# Designing a minibinder against a Streptomyces DUF1048 protein

How can one small protein satisfy a surface that is both oily and charged? On this Streptomyces DUF1048 domain-containing protein, a largely helical site mixes aliphatic and aromatic side chains with acidic and basic ones. A binder must cover the nonpolar parts without burying charges unpaired.

Target sequence: MGIQDIIEGKKQWRAHTARVKALPPDYRIVYKEMQKYLFKVGPIDLPDGPLLPGIVDFFETGAAAGKGVLELIGNDVAAFCDDLIKDAPTHADVYQASLNGGPGTAVK

The starting design, 68 residues in three helices: QNSSAQIRALKRSLIKLRRRAKQKAKKLKRLMRRLFARLGAEEEFKDFDEWLEQDEESEEFRRLIAAQ

Folding the sequences together gives this model.
Amino acid sequence: MGIQDIIEGKKQWRAHTARVKALPPDYRIVYKEMQKYLFKVGPIDLPDGPLLPGIVDFFETGAAAGKGVLELIGNDVAAFCDDLIKDAPTHADVYQASLNGGPGTAVK
Amino acid sequence: QNSSAQIRALKRSLIKLRRRAKQKAKKLKRLMRRLFARLGAEEEFKDFDEWLEQDEESEEFRRLIAAQ
């Protein structure tokens, strides 16, 4: 990873943050809490993967349709998040696999 | 312009999300403790344990929780 990749990553993250700030207040607070949850328990490649931009796309579409955030995703934000990541490796999955595989099989 | 019922539903949903994060962090902590002990890296576990115990609240979240 070179200096150009780091600079481009920071620009992309700033653009992403600006999209989040432009969301209606109910969408914005839910997104921020979802992002914290997903960073802690979600896919190991979250920052570079498509999940967070995809959520913002979905939220923008719902807001444009005049829906409230819970009308769009349901009243159980935790269940919504878990469904989004159910098929992706998480930190816990990686650590459990390392323990099951014995010494010298830890995954990075 | 959220109604009182909508605000309560949003509050309940986000509180549940934080509760689930704590549940999953407990499982992750148990797995991490075992892995770091196997690798002889107990000091690195303290750093991860500290990260897992974080419960930062945004200003918006605090205002929502204080609302009725």

All structures and binding changes here are computed, not measured. Each trial edits the parent, the best binder so far.

## 1. Ala21Gln and Phe61Tyr

What follows when Ala21Gln and Phe61Tyr add polar groups to helices 1 and 3? Predicted affinity is higher. Gln21 keeps alanine's contact with target Tyr37 and also reaches Lys40, while Tyr61 adds target Ile29 to the existing contact with Glu33. Binder Trp51 gains a backbone hydrogen bond to target Lys40. Either edit may help by covering more surface, and both carry forward.

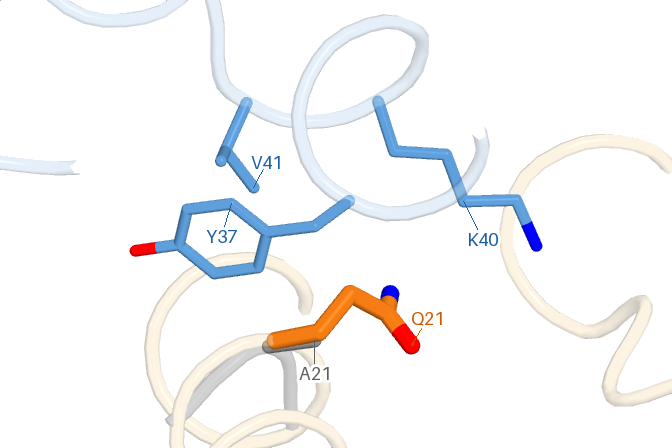
Ala21Gln beside target Tyr37, Lys40 and Val41, with the old side chain gray, the new one orange and target residues blue. Here and below, any dashes link polar atoms that lie close in one sampled model; a bond that most other predictions lack is treated as absent in the text.

## 2. Lys24Arg and Ser58Ala

Do the conservative edits Lys24Arg and Ser58Ala matter? The variant scores far below the parent and cannot be placed reliably. In the parent, Lys24 hydrogen-bonds to target Tyr37, rests against Val41 and forms a salt bridge with Asp82, whereas the loop residue Ser58 only grazes target Lys36. Arginine's broader tip may fit poorly, though a loop effect remains possible.

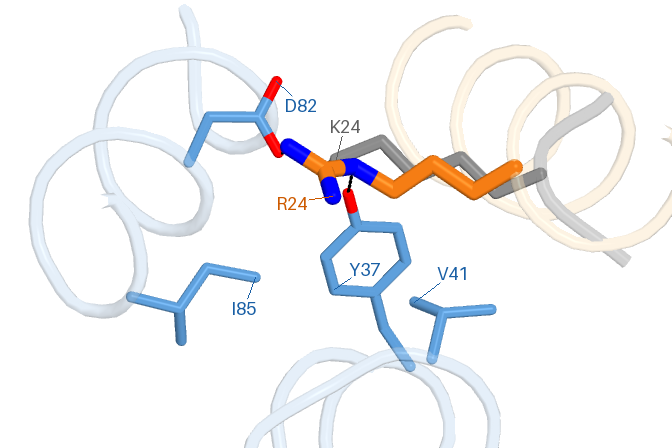
Lys24Arg with target Tyr37, Val41, Asp82 and Ile85.

## 3. Tyr61Asn

Can Tyr61Asn substitute a small amide for a ring? Predicted affinity is much lower, and no convincing complex emerges. Tyr61 lies against target Ile29 and Glu33, and asparagine probably offers too little nonpolar surface to hold helix 3 there.

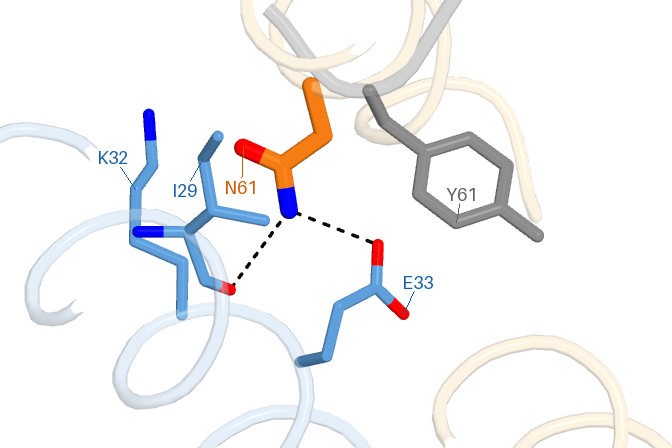
Tyr61Asn with target Ile29, Lys32 and Glu33.

## 4. Leu35Tyr and Phe36Tyr

How do Leu35Tyr and Phe36Tyr fare, late in helix 1? The model finds this variant more likely to bind. Leu35 touches target Ser98 and Leu99; Tyr35 instead spans Tyr95, Ser98, Ala106 and Val107, hydrogen-bonding to the last one's backbone. Tyr36 meets target Tyr95, where phenylalanine has no stable contact.

Binder Arg38 gains a hydrogen bond to the backbone of target Gly102, while binder Leu52 loses its bond to target Lys40. Wider aromatic coverage plausibly explains the gain, and the pair joins the parent.

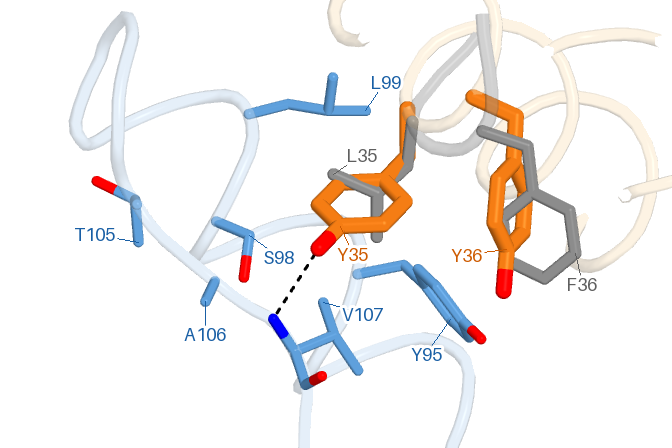
Leu35Tyr and Phe36Tyr with target Tyr95, Ser98, Leu99, Thr105, Ala106 and Val107.

## 5. Met32Ala

What does trimming helix 1 with Met32Ala do? It scores above the parent. Alanine still touches target Tyr95, and binder Phe48 now reaches that ring too, suggesting that the smaller side chain makes room. Binder Leu52 recovers its backbone bond to target Lys40, although binder Tyr35 no longer lies against target Val107. Ala32 is kept.

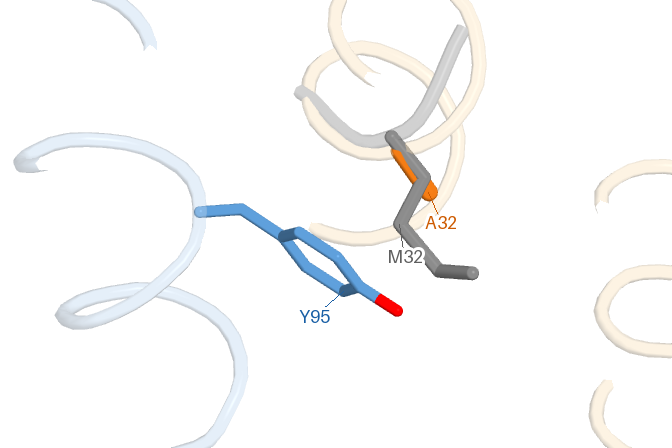
Met32Ala beside target Tyr95.

## 6. Leu28Gln

Is the polar edit Leu28Gln useful in helix 1? Predicted affinity is lower. Leucine covers target His91, Ala92 and Tyr95; glutamine gives up His91 and hydrogen-bonds to the backbone of target Lys40. Binder Tyr36 also loses the parent's hydrogen bond to target Tyr95. The new bond apparently cannot repay the lost nonpolar packing.

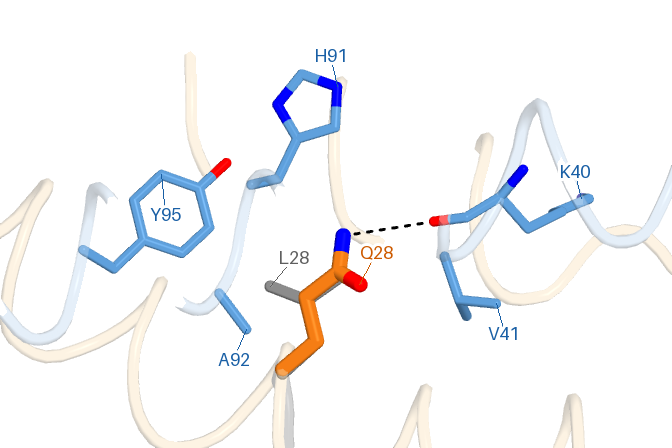
Leu28Gln with target Lys40, Val41, His91, Ala92 and Tyr95.

## 7. Arg34Glu and Phe48Gln

What if Arg34Glu reverses a charge while Phe48Gln removes a ring? By the model, binding is less likely. Binder position 34 touches target Leu99 either way, but Gln48, in helix 2, only brushes the target Tyr95 that phenylalanine leans on. The missing ring may be responsible, though the charge could also matter.

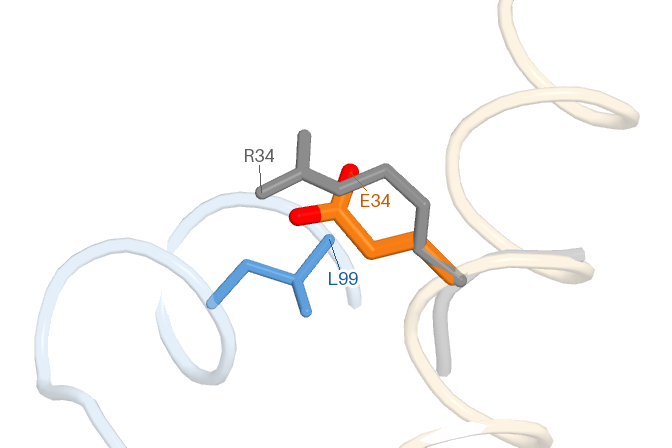
Arg34Glu beside target Leu99.

## 8. Trp51Asp and Leu52Gln

How does helix 2 respond to Trp51Asp and Leu52Gln? The result scores below the parent. Tryptophan covers target Phe39 and Lys40 and bonds to Lys40 through the backbone; aspartate makes no lasting contact. Gln52 retains leucine's backbone bond to that lysine, but binder Leu14 and Phe48 lose target Ile29 and Tyr95, respectively. Removing two hydrophobic side chains may loosen both interface and fold.

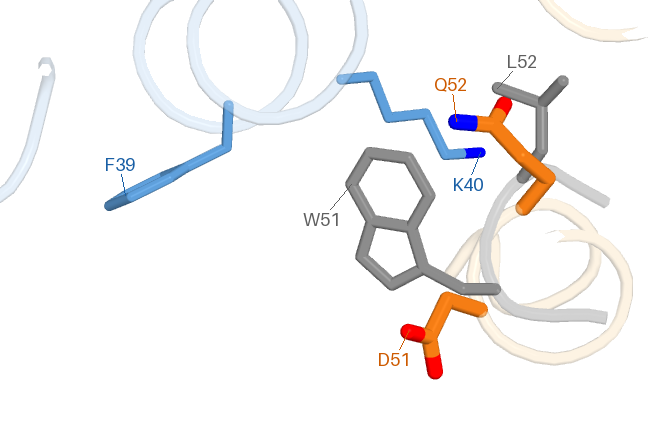
Trp51Asp and Leu52Gln with target Phe39 and Lys40.

## 9. Leu10Met and Arg18Val

What comes of Leu10Met and Arg18Val in helix 1? Predicted affinity is far lower. Methionine trades leucine's partner, target Leu70, for Asp26, Ile29 and Val30. Valine hardly reaches target Glu33, with which arginine forms a salt bridge. Losing that bridge or shifting the packing seems to outweigh any relief from removing a positive charge near target Lys36.

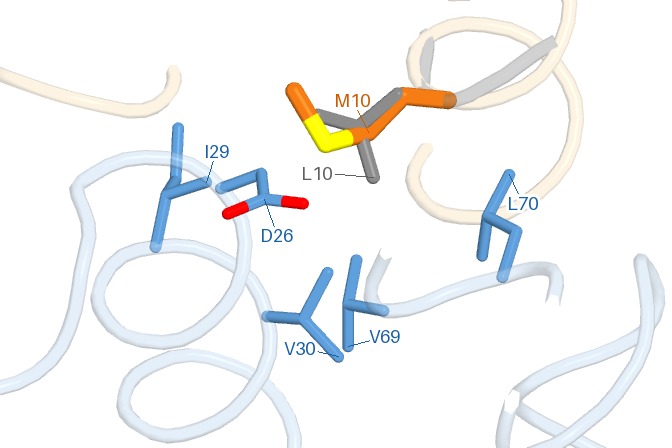
Leu10Met with target Asp26, Ile29, Val30, Val69 and Leu70.

## 10. Leu10Trp and Leu17Gln

What about Leu10Trp with Leu17Gln, one bulkier and one more polar? The variant is much less likely to bind, by the model, and its placement is uncertain. The parent's Leu10 meets target Leu70, and its Leu17 nestles among target Glu33, Tyr37, Val77 and Ala78. Crowding by tryptophan or burial of glutamine's amide could each be responsible.

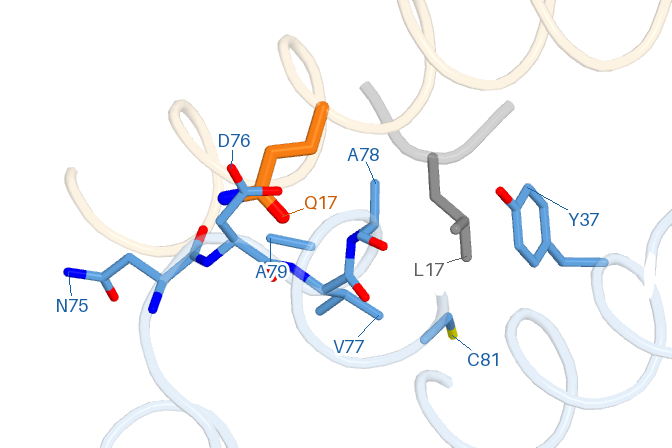
Leu17Gln, with the variant overlaid on the parent's pose, near target Tyr37, Asp76, Val77 and Ala78.

## 11. Leu14Ala and Glu56Asp

Does shortening side chains with Leu14Ala and Glu56Asp change much? It leaves predicted affinity far lower. Leu14 covers target Ile29, Val30 and Glu33, while alanine merely skims Glu33. The loop's backbone bond from position 56 to target Lys36 survives, and binder Ser13 gains packing against target Val77. A gap at position 14 is the likelier cause.

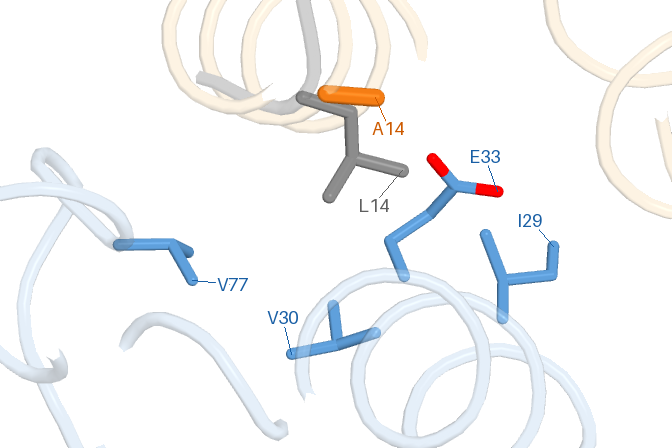
Leu14Ala with target Ile29, Val30, Glu33 and Val77.

## 12. Leu14Ile and Tyr35Gln

How does the isomer swap Leu14Ile fare alongside Tyr35Gln? Together they score below the parent. Isoleucine loses target Val30, and glutamine keeps target Tyr95 but loses Ser98. Binder Tyr36 drops its hydrogen bond to target Tyr95, binder Phe48 its packing there, and binder Tyr61 its contact with target Glu33. Both ends of the interface appear looser, so neither edit can be singled out.

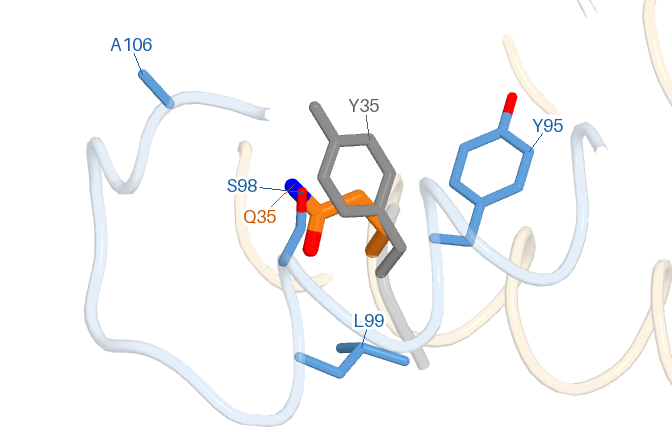
Tyr35Gln with target Tyr95, Ser98, Leu99 and Ala106.

## 13. Glu60Pro

What does Glu60Pro do in helix 3? Predicted affinity is much lower. Glutamate's salt bridges to target Arg28 and Lys32 vanish, and proline finds no steady partner. Binder Leu14 and Leu64 lose target Ile29, and binder Tyr61 loses target Glu33. Besides removing the charge, proline may distort the helix.

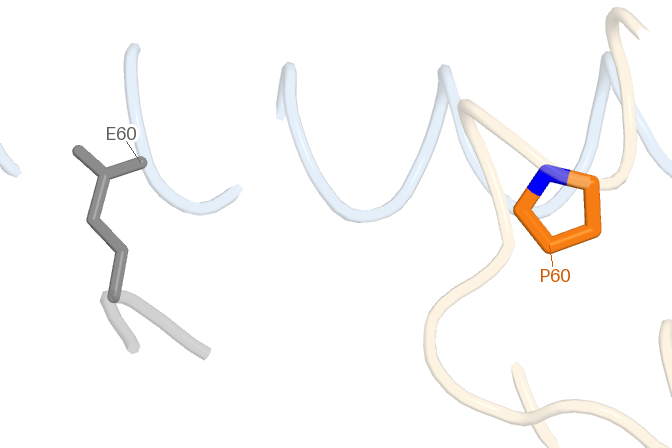
Glu60Pro, with the parent overlaid on the new pose and no target residue near enough to draw.

## 14. Gln21Asp and Trp51Phe

Is an acid from Gln21Asp, with a smaller ring from Trp51Phe, a good trade? The model makes binding less likely. Asp21 adds a salt bridge to target Lys40, while Phe51 still covers target Phe39 and Lys40 but loses the backbone bond. Binder Lys24 now touches target Tyr37 without hydrogen-bonding, and binder Leu14 and Leu17 lose target Ile29 and Val77, respectively. These losses seem to outweigh the new bridge.

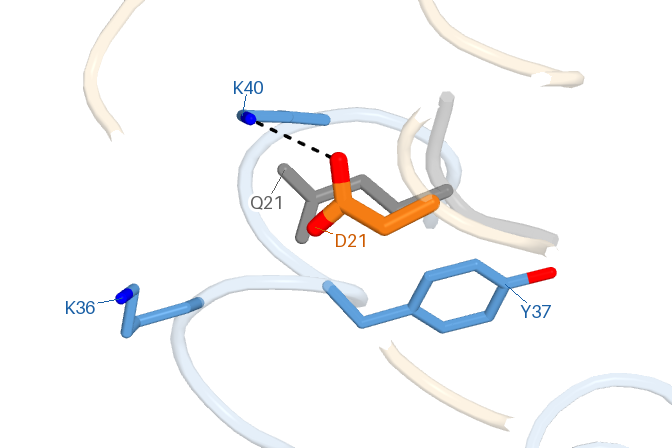
Gln21Asp with target Lys36, Tyr37 and Lys40.

## 15. Lys24Asn and Ala32Ile

What happens with Lys24Asn and Ala32Ile? The variant scores far below the parent. Asparagine retains target Tyr37 and Val41 but lacks the salt bridge to Asp82. Ile32 still touches target Tyr95, yet binder Phe48 loses that ring and binder Tyr36 its hydrogen bond to it, while binder Tyr35 regains target Val107. Lost charge and renewed crowding may both contribute.

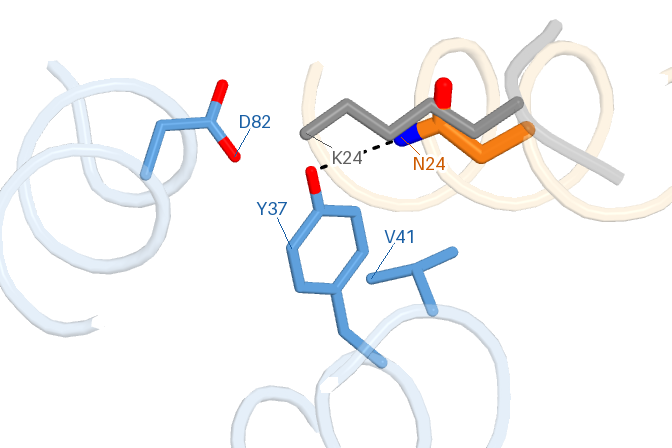
Lys24Asn with target Tyr37, Val41 and Asp82.

## 16. Leu14Lys and Lys24Gln

Where do Leu14Lys and Lys24Gln leave the design? Its predicted affinity is far lower, with no dependable binding pose. Lys14 would bring a charge to the nonpolar target Ile29 and Val30, and neutral Gln24 cannot form a salt bridge with target Asp82. Either could account for the drop.

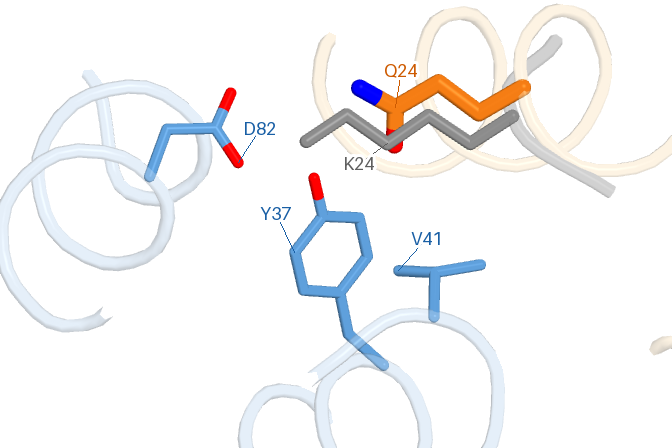
Lys24Gln, with the variant overlaid on the parent's pose, near target Tyr37, Val41 and Asp82.

## What this target wants

The best design comes from trial 5 and carries Ala21Gln, Met32Ala, Leu35Tyr, Phe36Tyr and Phe61Tyr. It scores far above the start, with a confidently predicted interface.

Final sequence: QNSSAQIRALKRSLIKLRRRQKQKAKKLKRLARRYYARLGAEEEFKDFDEWLEQDEESEEYRRLIAAQ

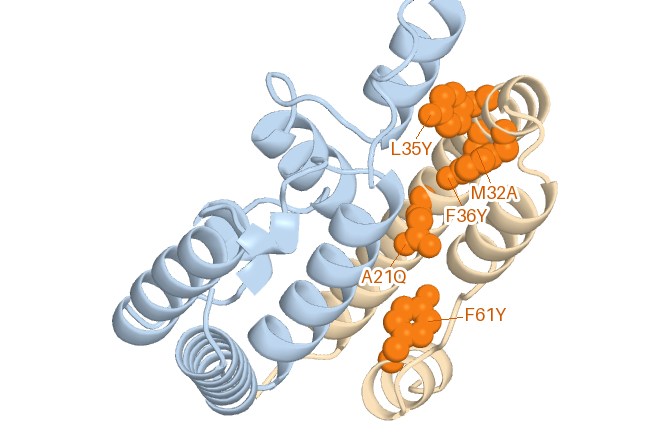
The final complex, with the target pale blue, the binder pale orange and changed side chains as orange spheres.

The predictions favor leucines at binder positions 10, 14, 17 and 28 over the target's nonpolar patches. Around target Tyr95, they favor a small residue at binder position 32 and aromatic rings at 35, 36 and 48. Binder Gln21 and Trp51 suit the area around target Lys40, and an aromatic residue at binder position 61 suits target Glu33 and its surroundings.

Favored designs also keep binder Arg18 paired with target Glu33, binder Lys24 with target Asp82, and binder Glu60 with target Arg28 and Lys32. Most edits come in pairs, so the clearest single-position evidence is at 28, 32, 60 and 61. The predictions argue against proline at 60, bulk at 32, and giving up close nonpolar packing for an extra hydrogen bond or salt bridge.